The target is a DUF3298 domain-containing protein.

Target sequence: MSEKVYDVDLPSPKFGMFDPVFYDGMRTEIANNNFYYAYDESGVMCPWYYIPIFMDGFISIQLVPETDLKGVSND

Starting nanobody, numbered sequentially along the chain: DVQLVESGGGLVQAGGSLRLSCAASGFTFSDYVMYWGRQAPGKGREWVSGITFSGFVSAYASSVKGRFTISRDNAKNTLYLQMNNLKPEDTALYYCARISPTGRTPAYWGQGTQVTVSS

Predicted starting complex, target first:
Amino acid sequence: MSEKVYDVDLPSPKFGMFDPVFYDGMRTEIANNNFYYAYDESGVMCPWYYIPIFMDGFISIQLVPETDLKGVSND
Amino acid sequence: DVQLVESGGGLVQAGGSLRLSCAASGFTFSDYVMYWGRQAPGKGREWVSGITFSGFVSAYASSVKGRFTISRDNAKNTLYLQMNNLKPEDTALYYCARISPTGRTPAYWGQGTQVTVSS
């Protein structure tokens, strides 16, 4: 079987690996991982990315929807 | 084999400076968040400073902020910690560590380098 069950209307990912981004006002970078398509909490199909989050006393790698990320100005 | 080899420790007077290095091999260094931890005698491990893949973001424990600077050179597979204005409470075995890209596996640690700050 060669049928692809891809949604051809899937949004193109806005971010690539190591792109600087903001998550909840915090600066971080996109990890070098494949992104995944899934619905966010509002039911929007979007890419999801791994990002490092520095917390008090440790670092956590979180998987977050693109809809929670903002790009960093390229200036 | 994955290796993390720390160096640059030593004995220094309070107020002095040291620069630690961590040489990485056996993995794609730039894919990993890297960090420094330390363990003082009779205490548990303490997170000190961390740095993202390309170095865009760095973070510090409150006890070292403003005195320590983390950096990385991905072309040389090396992590650094510049330690200024050292205090006796900074005395510890300092480790570098990597965090898997998904955060689902335990951190991999080096053997550590001893830093001793005399008053």
């Amino acid at each position: 079987m060669s049928e692809k069950v891809y949604d051809v209307d899937l949004p193109s990912p806005k971010f690539g690996m190591f792109d600087p981004v903001f998550y909840d006002g915090m600066r971080t970078e996109i990890a070098n991982n494949n992104f995944y398509y899934a619905y966010d909490e509002s039911g929007v199909m979007c890419p999801w990315y791994y990002i490092p989050i520095f917390m008090d006393g440790f670092i956590s790698i979180q998987l977050v929807p693109e809809t929670d990320l903002k790009g960093v100005s390229n200036d | 084999d994955v290796q993390l080899v720390e160096s640059g420790g030593g004995l220094v007077q309070a107020g002095g400076s040291l620069r630690l290095s961590c040489a990485a091999s056996g993995f794609t260094f730039s894919d990993y968040v890297m960090y420094w931890g330390r363990q003082a005698p009779g205490k548990g491990r303490e997170w000190v400073s961390g740095i993202t893949f390309s170095g865009f973001v760095s973070a510090y424990a409150s006890s070292v902020k403003g005195r320590f600077t983390i950096s990385r050179d991905n072309a040389k597979n090396t992590l650094y910690l510049q330690m200024n204005n050292l205090k006796p409470e900074d005395t510890a075995l300092y480790y570098c560590a990597r965090i898997s890209p998904t955060g689902r596996t335990p951190a991999y640690w080096g053997q550590g380098t001893q830093v001793t700050v005399s008053s």

All structures and effects on binding described here were computed rather than measured, and are best taken as plausible guesses.

There was reason to expect that the binder change F53→W made binding weaker. In CDR2, the phenylalanine had rested against target F18, E29, I30, A31 and P52, with a backbone hydrogen bond to E29. The variant could not be placed reliably on the target, so a poor fit of the larger ring was only an inference.

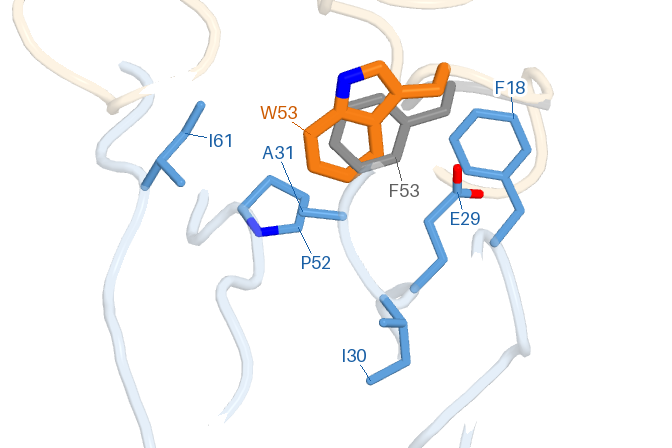
F53→W near target F18, E29, A31 and P52, with the old side chain gray, the new one orange and target residues blue. Only one of the repeated predictions is pictured each time, with dashes for its possible hydrogen bonds; the text goes by what most predictions agree on, which may be fewer bonds.

The V57→S variant was likely to bind about as well as the running best, still the starting design. This CDR2 valine had touched target R27, T28 and F54. Serine kept only R27 but added a hydrogen bond to its backbone, while binder F56 and P101 lost backbone hydrogen bonds to target E29 and N33, respectively. Gains and losses apparently balanced, and the change was not kept.

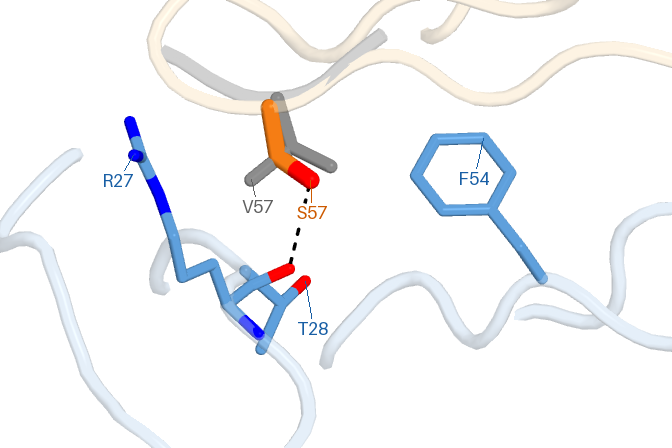
V57→S beside target R27, T28 and F54.

Given V33→N + F56→R + T102→S, the variant was expected to fall far short of the running best. Binder V33 in CDR1 had contacted target P52 and I59, F56 in CDR2 had lain against target P20, R27, E29 and V72, and T102 in CDR3 had met target Y50. No dependable complex emerged. Loss of nonpolar surface was a plausible cause, though no single change could be blamed.

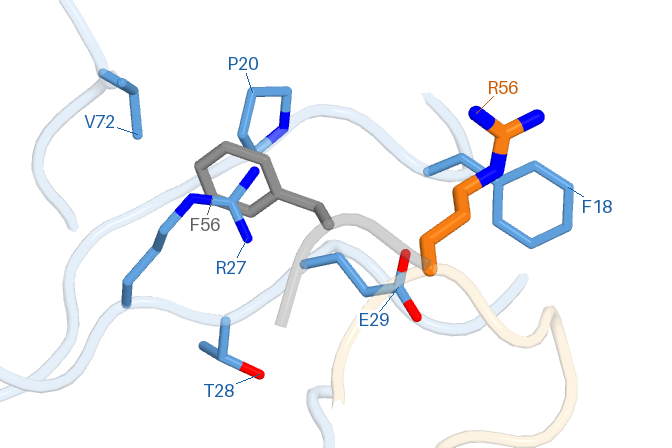
F56→R near target P20, R27, E29 and V72.

The predicted effect of S30→D + G50→L + S54→Y on binding was strongly unfavorable. Binder S30 had only grazed target F18, as G50 had target F54 and I59, whereas binder S54 had hydrogen-bonded to target E29. Bulky replacements for small CDR2 residues may have crowded the interface, but the new arrangement was too uncertain to tell.

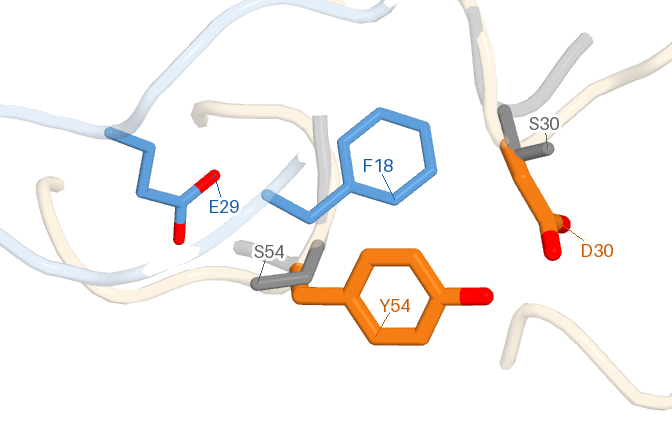
S54→Y and S30→D with target F18 and E29.

V57→R probably impaired binding severely, and the prediction offered no trustworthy placement. Serine had been tolerated here, so losing valine alone seemed an insufficient explanation. More likely, a long, positively charged side chain was ill suited to a site next to the target's own R27.

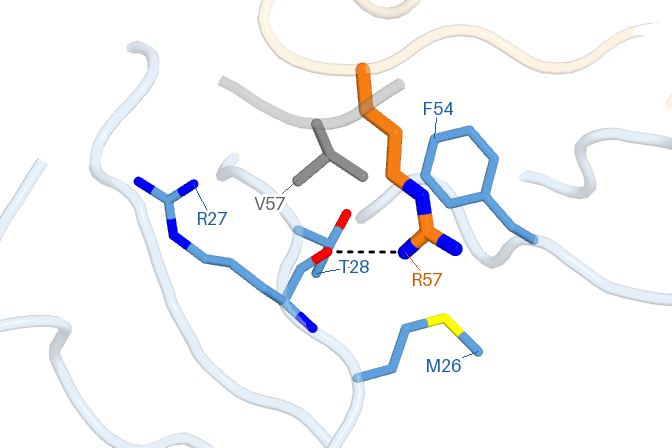
V57→R beside target M26, R27, T28 and F54.

There was reason to expect that F53→K made binding much weaker. Lysine's contacts could not be established, but it replaced a flat ring between target F18, A31 and P52 with a flexible, charged chain. Burying a charge among such nonpolar groups is usually costly, and nearby target E29 apparently did not compensate.

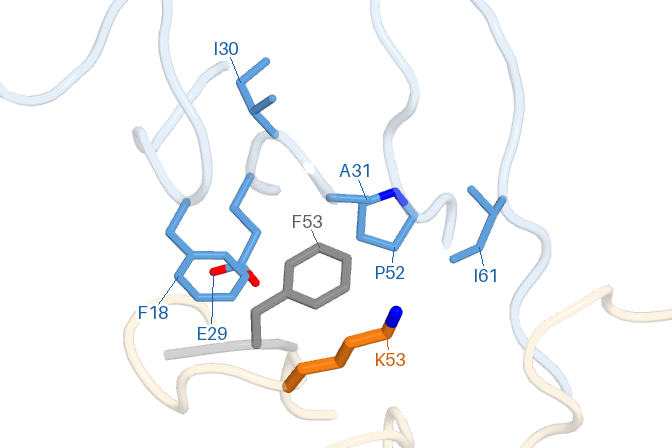
F53→K among target F18, E29, A31 and P52.

The T52→M + F53→W variant was likely to bind far less avidly than the running best. Binder T52 in CDR2 had hydrogen-bonded to target E29 and touched target F54. Methionine lacks threonine's hydroxyl, and tryptophan had already been unfavorable alone. Without a credible model of the complex, their contributions remained unclear.

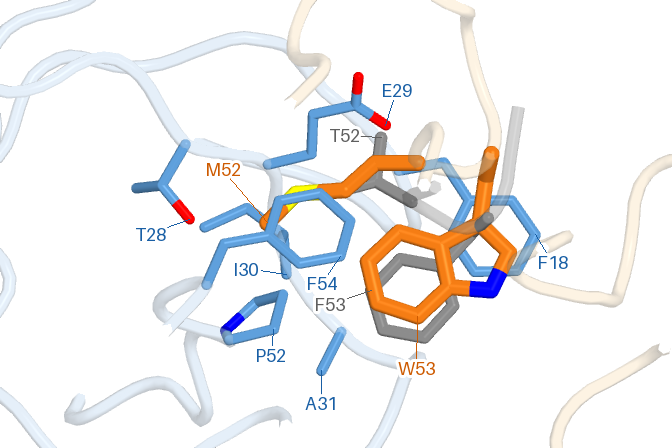
T52→M and F53→W near target F18, E29, P52 and F54.

Given V33→R, the variant was expected to fall well short of the running best in binding. Valine had offered a compact hydrophobic surface to target P52 and I59. Arginine's position was unresolved, but its length and charge presumably suited that patch poorly.

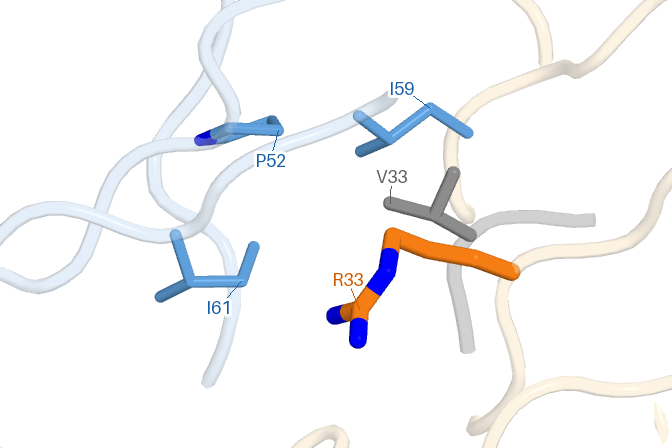
V33→R beside target P52, I59 and I61.

The computed effect of F53→W + S54→V + V57→S on binding was favorable, and this variant became the running best. Binder W53 kept the phenylalanine's partners except target I30. Binder V54 traded serine's side-chain hydrogen bond to target E29 for packing, retaining the backbone bond. Binder S57 gave up target T28 and F54 but hydrogen-bonded to the backbone of R27.

Elsewhere, binder G55 gained a backbone hydrogen bond to target E29 and F56 reached target F22, while binder D31 lost target N32 and V33 lost target P52. Binder residues 53 to 56 now all made backbone hydrogen bonds to target E29, suggesting a better-seated loop. Neither W53 nor S57 had helped alone, but V54 was never tested alone, so the credit belonged to the combination.

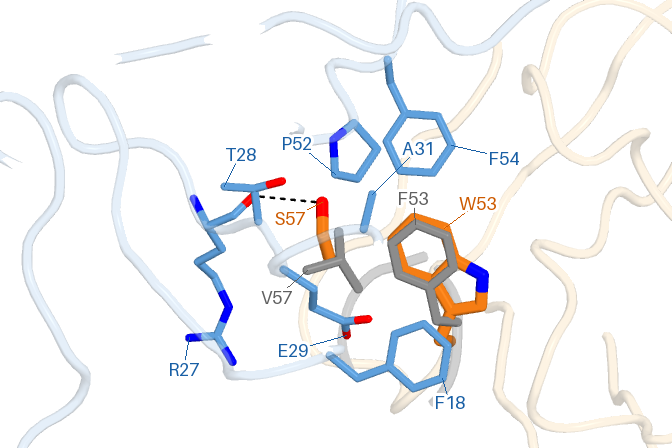
F53→W and V57→S with target F18, R27, E29 and P52.

S30→Y + V33→L + V54→L probably impaired binding greatly, leaving no reliable predicted complex. All three changes enlarged binder side chains: S30 at the edge of target F18, V33 against target I59, and V54 against target E29. Crowding was a reasonable guess, although its location could not be identified.

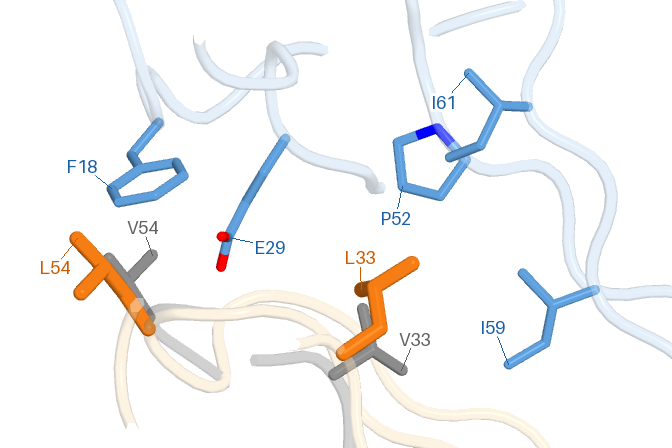
V54→L and V33→L near target E29, P52 and I59.

There was reason to expect that F56→Y made binding much weaker. The binder's ring had nestled among target P20, F22, R27, E29 and V72, and the variant had no well-defined placement. Tyrosine adds only a hydroxyl, so the site perhaps lacked either room or a hydrogen-bonding partner at the ring's tip.

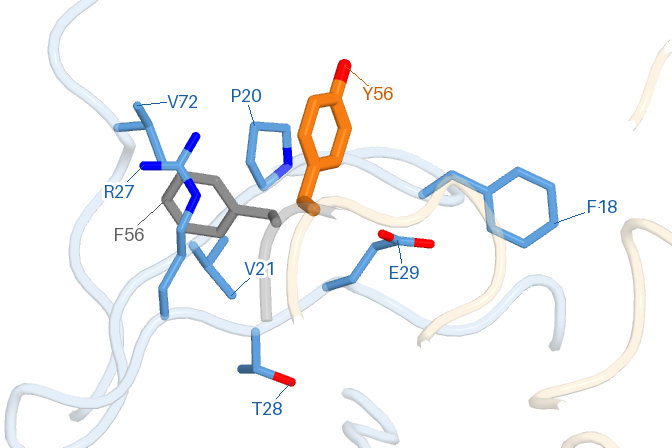
F56→Y among target P20, R27, E29 and V72.

The V33→I + T52→M variant was predicted to bind more avidly than the running best, and both changes were carried forward. Isoleucine kept target I59 and added P52 and F54. Methionine surrendered threonine's hydrogen bond to target E29 but extended its packing from E29 and F54 to T28 and P52. Binder W47 also reached target D56, and S57 gained target T28 and a backbone hydrogen bond to E29.

Together, the new side chains seemed to cover the nonpolar patch around target P52 and F54 more fully. M52 with W53 had fared badly in the starting design, so their value appeared to depend on their neighbors.

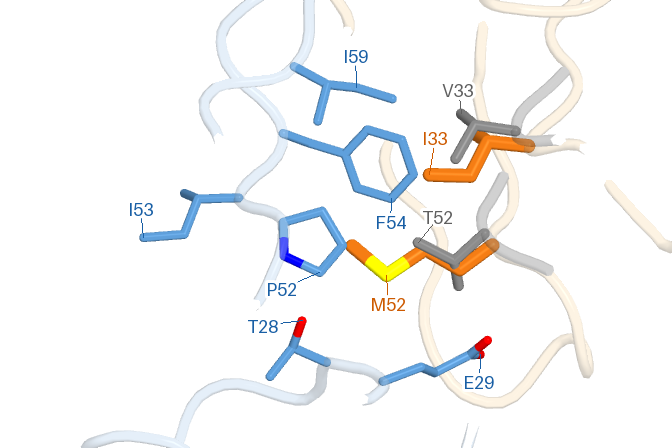
T52→M and V33→I with target T28, E29, P52, F54 and I59.

Given D31→N, the variant was expected to roughly equal the running best, and it was not adopted. Both side chains at this CDR1 position merely brushed target F18, which could explain why removing the charge mattered so little.

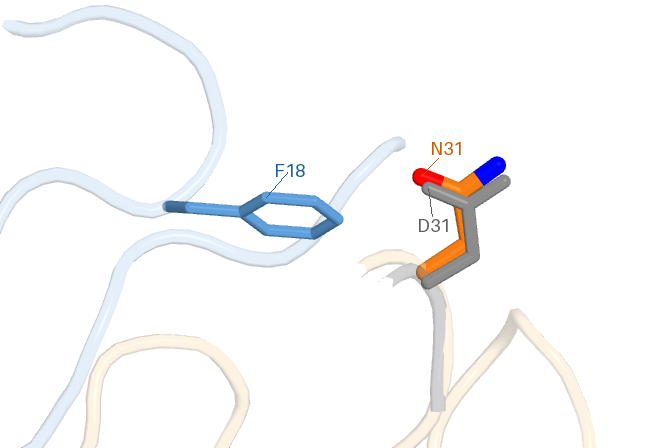
D31→N beside target F18.

The modelled effect of W53→R on binding was strongly unfavorable. Tryptophan had covered target F18, E29, A31 and P52, whereas arginine's contacts could not be assigned. As with lysine earlier, a positive charge near target E29 seemed no substitute for an aromatic face.

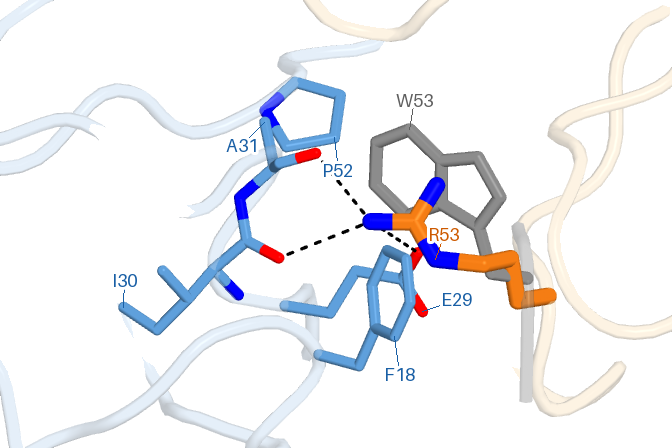
W53→R among target F18, E29, A31 and P52.

M52→S probably impaired binding severely. In the model, serine restored a hydrogen bond to target E29 and still touched F54, but lost T28 and P52. Binder F56 also lost target F22 and V72, and W47 lost target D56, although binder V54 and S57 gained target F18 and F54, respectively. In this setting, methionine's nonpolar reach appeared more valuable than the recovered hydrogen bond.

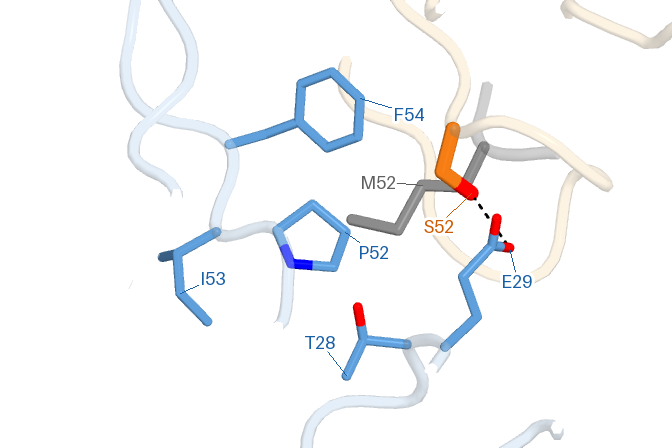
M52→S near target T28, E29, P52 and F54.

There was reason to expect that I33→F + F56→L + T102→V made binding much weaker, and the variant's orientation was uncertain. Binder T102 had made no lasting contact, so suspicion fell on the other two changes. Phenylalanine may have overfilled the space by target P52, F54 and I59, or leucine may have covered target P20, V21, F22 and V72 poorly.

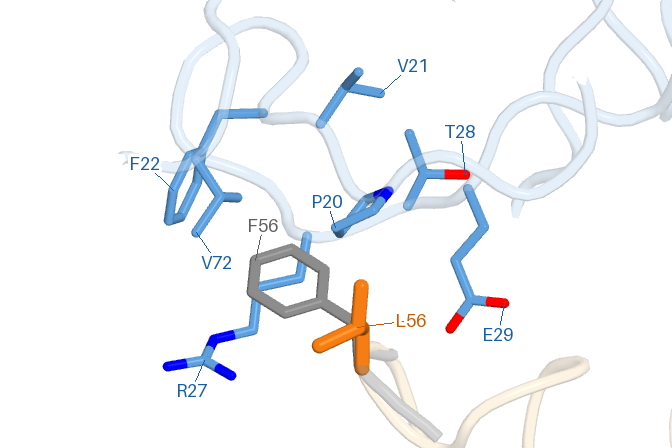
F56→L, with the variant laid onto the earlier design's pose, near target P20, V21, F22 and V72.

The S30→F + W53→V + S57→N variant was likely to bind far less avidly than the running best. It added bulk near target F18, removed the ring lying on target F18, A31 and P52, and replaced the serine bonded to target R27. Any of these could have contributed, since no convincing complex was predicted.

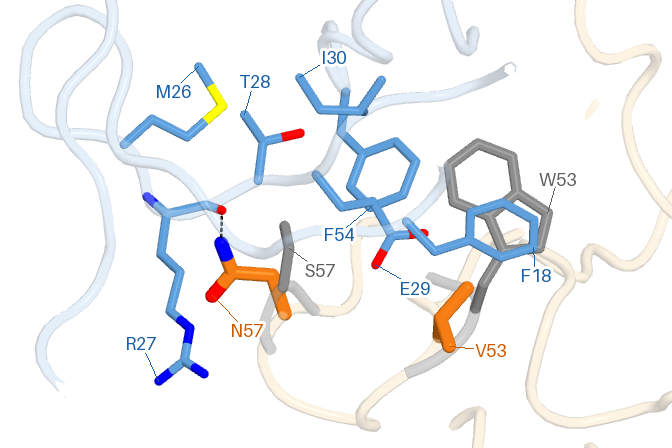
W53→V and S57→N with target F18, R27, T28 and E29.

Given I51→S + W53→T + V54→K, the variant was expected to fall far short of the running best. Binder I51 had only skimmed target F54, while binder W53 and V54 had both engaged target E29. The new contacts were indeterminate. Losing the ring at binder position 53 fitted the earlier pattern, but was not isolated here.

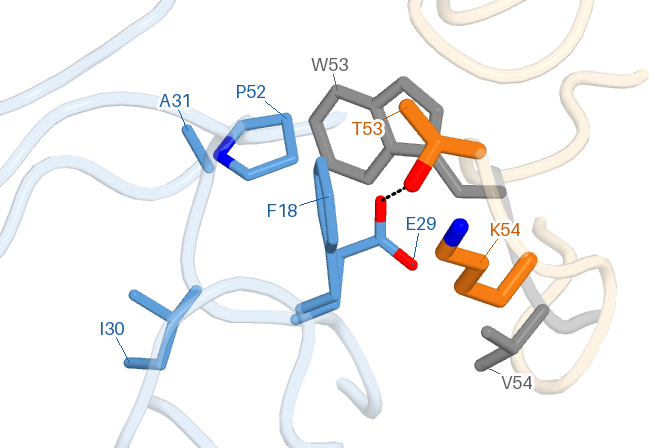
W53→T and V54→K near target F18, E29, A31 and P52.

The predicted effect of S100→D on binding was favorable, and the change was kept. Neither side chain at this CDR3 position touched the target consistently, so direct contacts did not explain the gain. Binder P101 newly met target I59 and I61, while binder I99 lost target I59, suggesting that aspartate had shifted the loop.

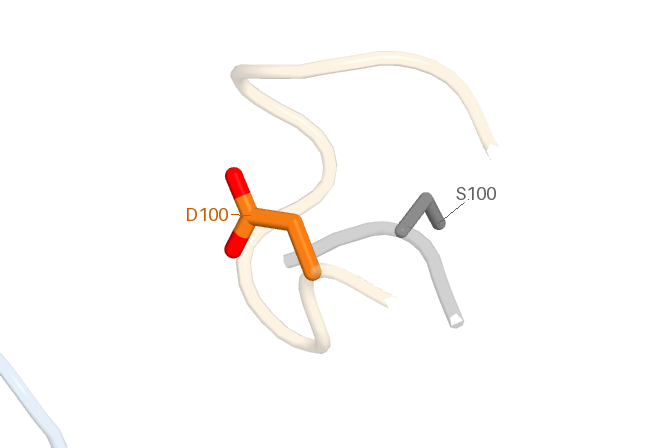
S100→D, with no target residue close enough to be drawn.

This variant was the overall best, predicted to bind far better than the starting design and with a confidently modelled interface. It carried V33→I + T52→M + F53→W + S54→V + V57→S + S100→D.

Final sequence: DVQLVESGGGLVQAGGSLRLSCAASGFTFSDYIMYWGRQAPGKGREWVSGIMWVGFSSAYASSVKGRFTISRDNAKNTLYLQMNNLKPEDTALYYCARIDPTGRTPAYWGQGTQVTVSS

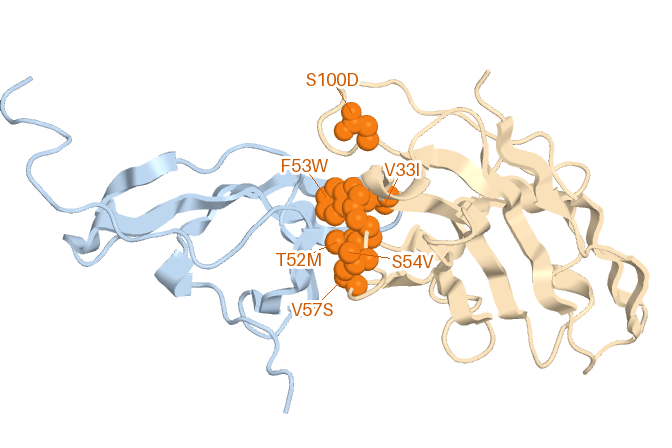
The whole final complex, with the target pale blue, the binder pale orange and side chains that differ from the start as orange spheres.

The predictions favored a binder whose CDR2 carried most of the interface, lying along target R27 to E29 and making backbone hydrogen bonds from binder positions 53 to 57. They favored phenylalanine at binder position 56, against target P20, F22 and V72, and an aromatic ring at 53, where tryptophan did well only alongside the compact binder residues V54 and S57. The nonpolar patch of target P52, F54, I59 and I61 suited binder I33 and M52 together, supported by binder Y35, A59 and P101, with W47 on neighboring target G57. Aspartate at binder position 100 appeared to help indirectly.

The predictions argued against positive charges at binder positions 33, 53 and 57, tyrosine at 56, and shrinking M52 to serine. Side chains larger than valine at 54 also fared badly, though only combinations tested them. Overall, the models favored closely fitted hydrophobic side chains around a loop held to the target by backbone hydrogen bonds.